Client: Which surface does this 94-residue minibinder cover on its target, a Streptomyces tetracyclin repressor-like C-terminal domain-containing protein?

Target: MLGLVESTIAEALERAKASGELTADKDPVELARLFTTFIQGLRVMGAAQAGRKFLESAITAVMRTLD

Starting design: SKEEEEIIKELIEKIKKIVEKVLKEEKPDEKKSAREFAEKLEKAVKKIKEGGGGDDIAEIIEILFEVFEKYVEEKGPKYPAKLDVLATIAPALL

Structure prediction before any mutation:
Amino acid sequence: MLGLVESTIAEALERAKASGELTADKDPVELARLFTTFIQGLRVMGAAQAGRKFLESAITAVMRTLD
Amino acid sequence: SKEEEEIIKELIEKIKKIVEKVLKEEKPDEKKSAREFAEKLEKAVKKIKEGGGGDDIAEIIEILFEVFEKYVEEKGPKYPAKLDVLATIAPALL
């Protein structure tokens, strides 16, 4: 399951790199692993009721790694 | 439960708007990603309705798409990688 998530994200990021959406310095596999790990953190922090501001800040930061 | 369903319905509506924006570009890869995402979201809504619980998961998904929606408003819909990542993350949370 997590391996499928990782490979799916990596493949999407490879396409984005080929199209120019991602800059050449981005590593699709590295980012896919970051996002796969982050998903588990979201589940943990959501269950811990970390709150909307916490979750929004974290999601915003991780999405900026694609800029 | 009923509040959970309302949150998910609002999330679906926001996602439909994003999907419609992507589909206006008429690019095959963007259309495929948007359609796959809509299907995954429909399954997610069904699973939450069947399982009960998951208010925290529904909130996380809502926030995820609010962040993405703001990004699309600022940068336009030419970022299909971010849509593909969201289309993968949201169902994986369920």

Consultant: A mostly helical patch, where the target's nonpolar Val5, Ile9, Phe35, Ile39, Leu42, Ile59 and Met63 are joined by charged Arg15, Glu21, Arg52, Glu56 and Asp67. The binder lays its third and fourth helices across it. Every structure here, and every gain, loss or neutral effect, is a computational estimate rather than a measurement.

Client: Binder Glu59, in helix 3, only grazes target Arg52. Does binding survive Glu59Tyr intact?

Consultant: Yes, it is predicted to stay intact. The ring rests against target Arg52, but that contact apparently adds little, and the parent sequence stays as it is.

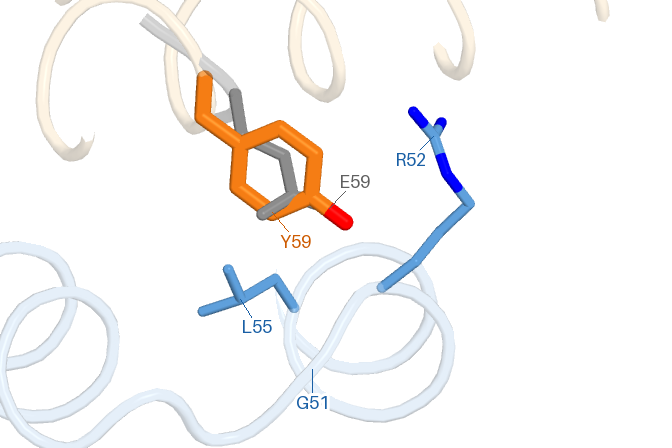
Glu59Tyr, with the old side chain gray, the new one orange, and target Gly51, Arg52 and Leu55 blue. Throughout, dashed lines are the polar contacts of just the one model drawn; only those that persist from model to model count as bonds in the text.

Client: Does Glu59Asp, which shortens that same glutamate, leave affinity intact?

Consultant: Yes, computed affinity is intact. Aspartate keeps the charge but makes no lasting target contact, suggesting the original touch matters little. Glutamate stays.

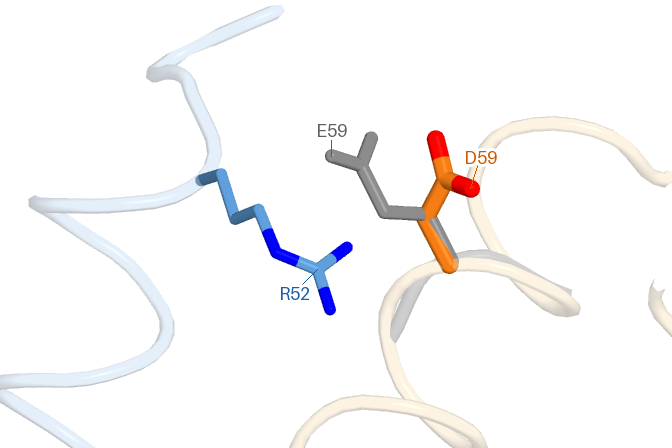
Glu59Asp beside target Arg52.

Client: Binder Leu93, in helix 4, lies against target Leu42 and makes a backbone hydrogen bond to Arg43. Does Leu93Trp make it bind better?

Consultant: No, it is predicted to bind worse, and no reliable bound arrangement emerges. The indole may be too bulky for a space that suits leucine.

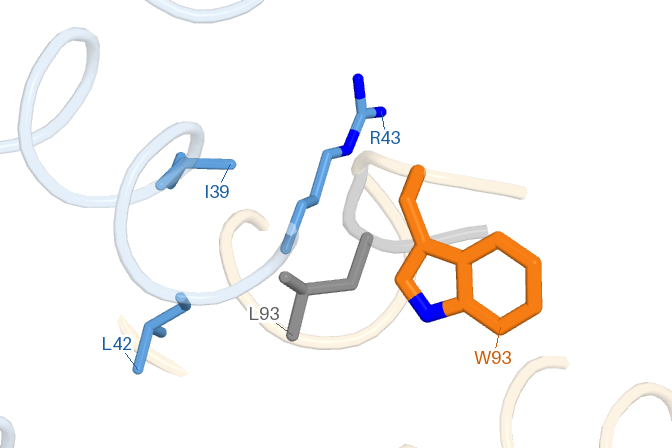
Leu93Trp with target Ile39, Leu42 and Arg43.

Client: Leu86, in the same binder helix, contacts target Met63. Does binding survive Leu86Ile intact?

Consultant: Yes, modelled binding holds. Isoleucine also meets target Met63, so either nonpolar shape seems to serve. The parent sequence keeps leucine.

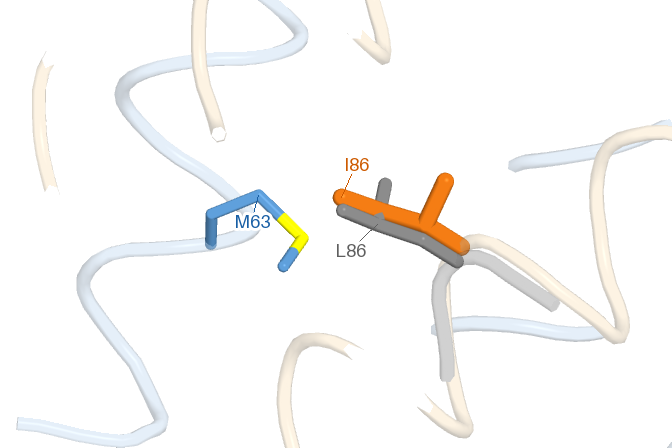
Leu86Ile beside target Met63.

Client: Binder Leu64, in helix 3, rests on target Ile59. Does Leu64Phe leave affinity intact?

Consultant: No, predicted affinity drops, and the binder's placement becomes uncertain. A rigid ring may not fit between the helices as leucine does.

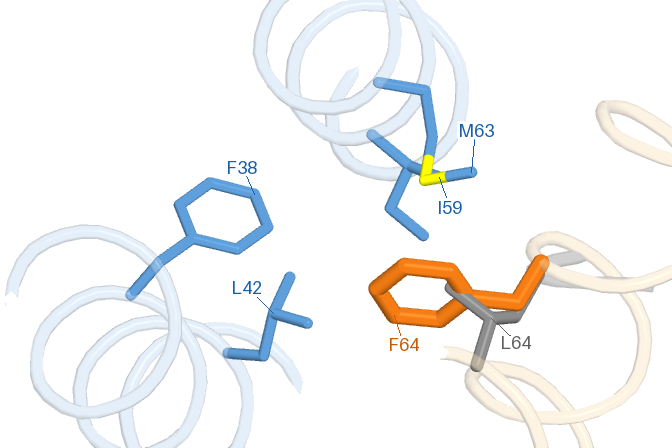
Leu64Phe with target Phe38, Leu42, Ile59 and Met63.

Client: Back to binder Glu59 and its light touch on target Arg52: does Glu59Trp improve binding?

Consultant: No, expected binding stays about the same. Tryptophan lies against the arginine, as tyrosine does, so covering it here appears to earn little. This replacement isn't kept.

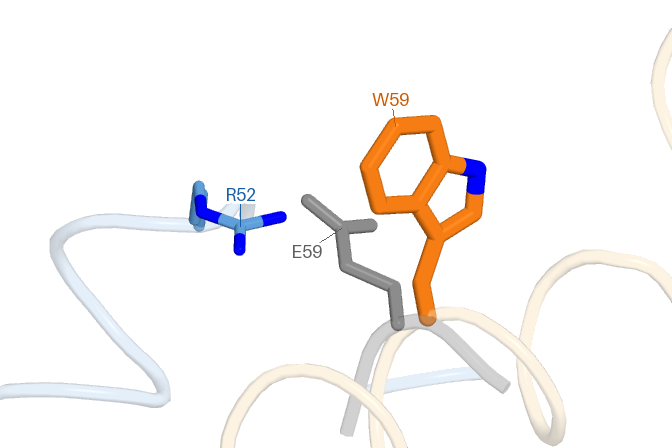
Glu59Trp beside target Arg52.

Client: Binder Thr88, in helix 4, sits against target Val5, Thr8 and Ile9. Does binding survive Thr88Ala intact?

Consultant: Yes, in the prediction. Of those three, alanine retains only Ile9. Meanwhile binder Val85 gains target Leu66, and binder Leu93 shifts its packing from target Leu42 to Arg43, which may compensate. Threonine stays.

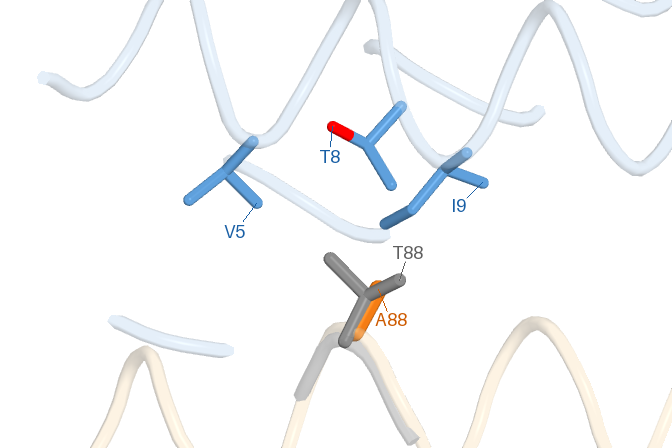
Thr88Ala with target Val5, Thr8 and Ile9.

Client: Binder Lys82, in helix 4, lies along target Met63 and Leu66 and forms a salt bridge with Asp67. Does Lys82Ala leave affinity intact?

Consultant: Yes, computed affinity holds. Alanine merely brushes target Glu21, Met63 and Leu66, but binder Lys75 now pairs with target Asp67, perhaps covering the loss. The parent sequence is unchanged.

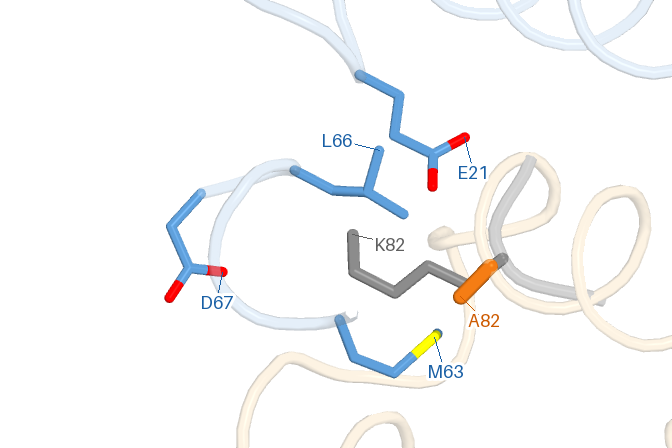
Lys82Ala with target Glu21, Met63, Leu66 and Asp67.

Client: Binder Glu59, Tyr71 and Tyr79 graze target Arg52, Asp67 and Glu21 respectively, while binder Ile89 presses on target Ile39. Do Glu59Ala, Tyr71Asp, Tyr79Met and Ile89Glu, across helices 3 and 4, together improve binding?

Consultant: No, this design is predicted to bind far worse, with no dependable placement. Burying glutamate's charge against nonpolar target Ile39 is a plausible cause, but the four effects can't be separated.

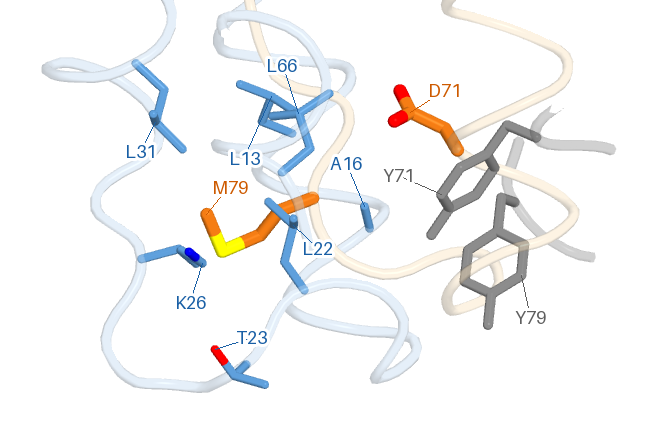
Tyr71Asp and Tyr79Met laid onto the earlier design's pose, with target residues including Leu13, Ala16, Leu22 and Leu66.

Client: Binder Gly51 sits in a loop, without any regular target contact. Does binding survive Gly51Glu intact?

Consultant: Yes, and it is predicted to improve, so Gly51Glu enters the parent sequence. Glutamate has no regular target contact either, so the contacts don't explain the gain.

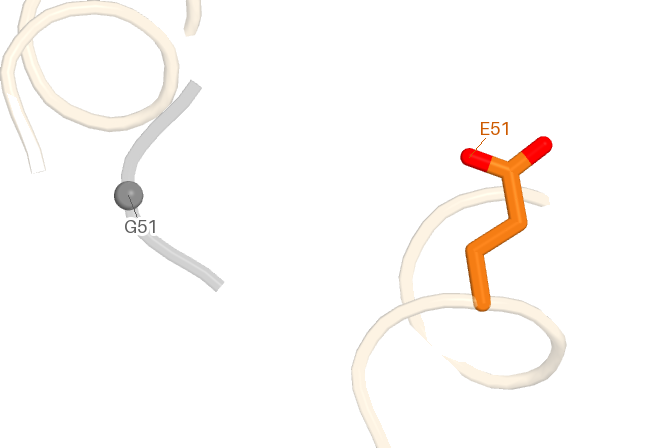
Gly51Glu, with the old binder laid onto the new pose and no target residue close enough to draw.

Client: In that parent sequence, Ala92 in helix 4 skims target Val5, Ile39 and Arg43. Does Ala92Met leave affinity intact?

Consultant: No, modelled affinity drops. Yet methionine presses against target Val5 and Ile39 and makes a backbone hydrogen bond to Arg43. Crowding, or immobilizing a flexible side chain, may cost more than those contacts return.

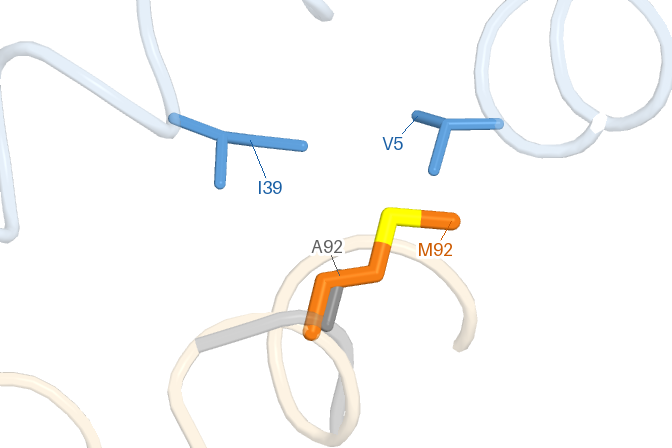
Ala92Met with target Val5 and Ile39.

Client: Binder Val67, in helix 3, leans on target Ile59. Does Val67Ala make it bind better?

Consultant: No, it is expected to bind worse. Alanine hardly reaches target Ile59, and losing two methyl groups probably leaves that nonpolar spot poorly covered.

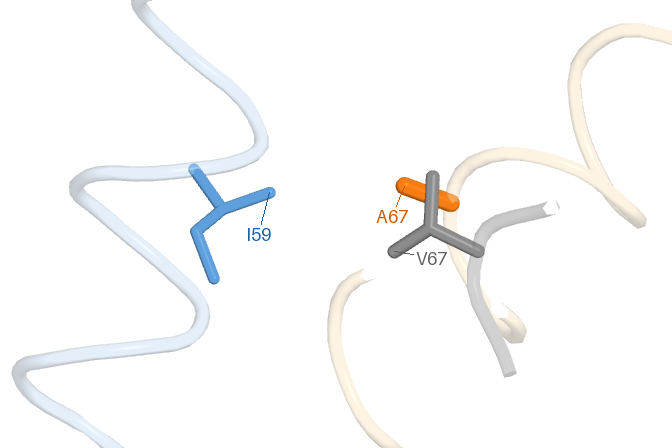
Val67Ala beside target Ile59.

Client: Binder Phe65, also in helix 3, has no consistent target partner. Does binding survive Phe65Ile intact?

Consultant: Yes, predicted binding is intact. Isoleucine has no target partner either, and may be hydrophobic enough to fill the same role within the binder. Phenylalanine stays.

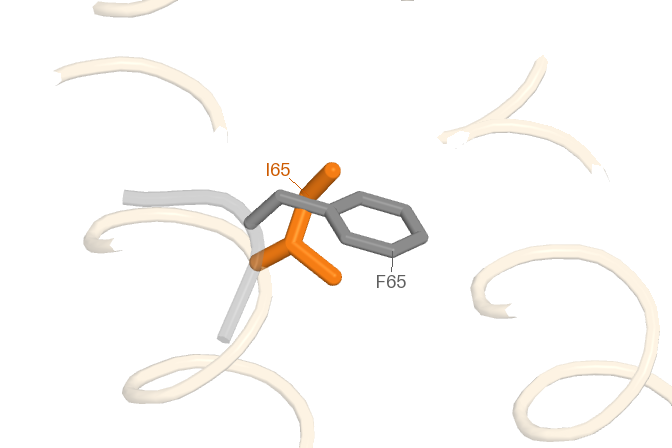
Phe65Ile, with no target residue near enough to show.

Client: Ile61, in that binder helix, likewise lacks a lasting target contact. Does Ile61Lys leave affinity intact?

Consultant: No, computed affinity falls sharply, and the binder can't be placed reliably. Target contacts don't account for this, but a charge here might disrupt the core that holds the binder's helices in position.

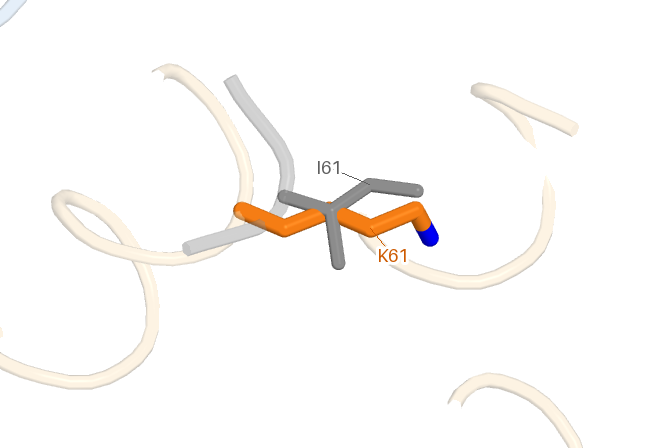
Ile61Lys, with no target residue in drawing range.

Client: Binder Glu73, in helix 3, has no stable target contact. In helix 4, Pro80 rests on target Glu21, Ala81 makes a backbone hydrogen bond to it, and Ile89 meets target Ile39. Do Glu73Arg, Pro80Arg, Ala81Val and Ile89Val together improve binding?

Consultant: Yes, predicted binding rises greatly, and all four join the parent sequence. Binder Arg80 and Val81 both touch target Glu21 and make backbone hydrogen bonds to it, and Val81 also reaches target Ala16. Binder Val89 keeps target Ile39, while Arg73 finds no partner there.

Elsewhere, binder Glu5 and Ile8 meet target Met1, binder Val85 loses target Met63, and binder Lys16 nears the like-charged target Arg15. Fuller packing around target Ala16 and Glu21 may help, but no single replacement can take the credit.

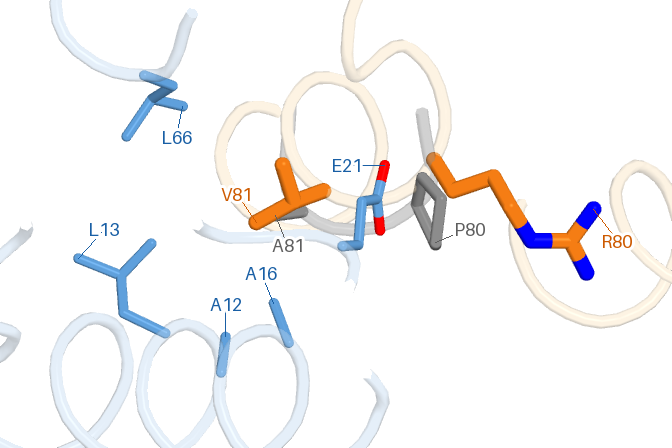
Ala81Val and Pro80Arg with target Ala12, Leu13, Ala16, Glu21 and Leu66.

Client: Binder Asp56, in helix 3, touches target Gly46 and Ala47 and hydrogen-bonds to the latter's backbone. Does binding survive Asp56Tyr intact?

Consultant: Yes, and modelled binding improves, so it is kept. Tyrosine gives up that hydrogen bond and spans target Gly46 and Leu55, a surface that probably suits a ring better than a charge. Binder Glu59 gains target Arg52, and binder Val85 gains target Leu13 and Met63. In exchange, binder Ile60 loses target Leu42, and binder Ile63 and Leu64 lose target Ile59.

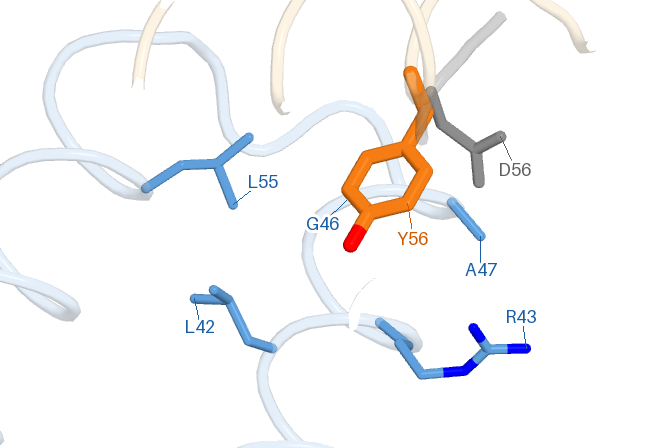
Asp56Tyr with target Leu42, Arg43, Gly46, Ala47 and Leu55.

Client: Which design is best overall?

Consultant: The one carrying Gly51Glu, Asp56Tyr, Glu73Arg, Pro80Arg, Ala81Val and Ile89Val. It is predicted to bind far better than the start, with a confidently modelled interface.

Final design: SKEEEEIIKELIEKIKKIVEKVLKEEKPDEKKSAREFAEKLEKAVKKIKEEGGGDYIAEIIEILFEVFEKYVREKGPKYRVKLDVLATVAPALL

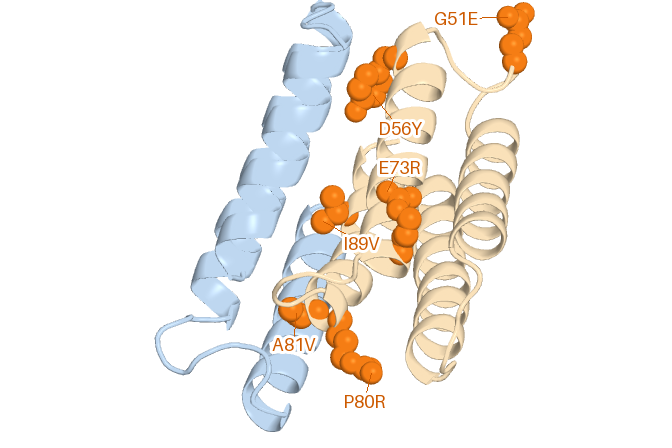
The final complex, with the target pale blue, the binder pale orange and side chains that differ from the start as orange spheres.

Client: So what does this target want from a binder?

Consultant: The predictions favor modestly sized, mostly nonpolar side chains along helix 4. Binder Val81, Val85, Leu86, Thr88, Val89, Ala92 and Leu93 cover the target's patch around Phe35, Ile39 and Met63. Around them, binder Lys82 and Asp84 pair with target Asp67 and Arg15, though the lysine is replaceable, and binder positions 80 and 81 make backbone hydrogen bonds to target Glu21.

In the binder's helix 3, they favor tyrosine at 56, leucine at 64 and valine at 67, while 59 tolerates acidic and aromatic residues alike. Glutamate is preferred at loop position 51, for unclear reasons. They argue against extra bulk at binder positions 64, 92 and 93, trimming 67 to alanine, lysine at 61 and, less certainly, a charge at 89.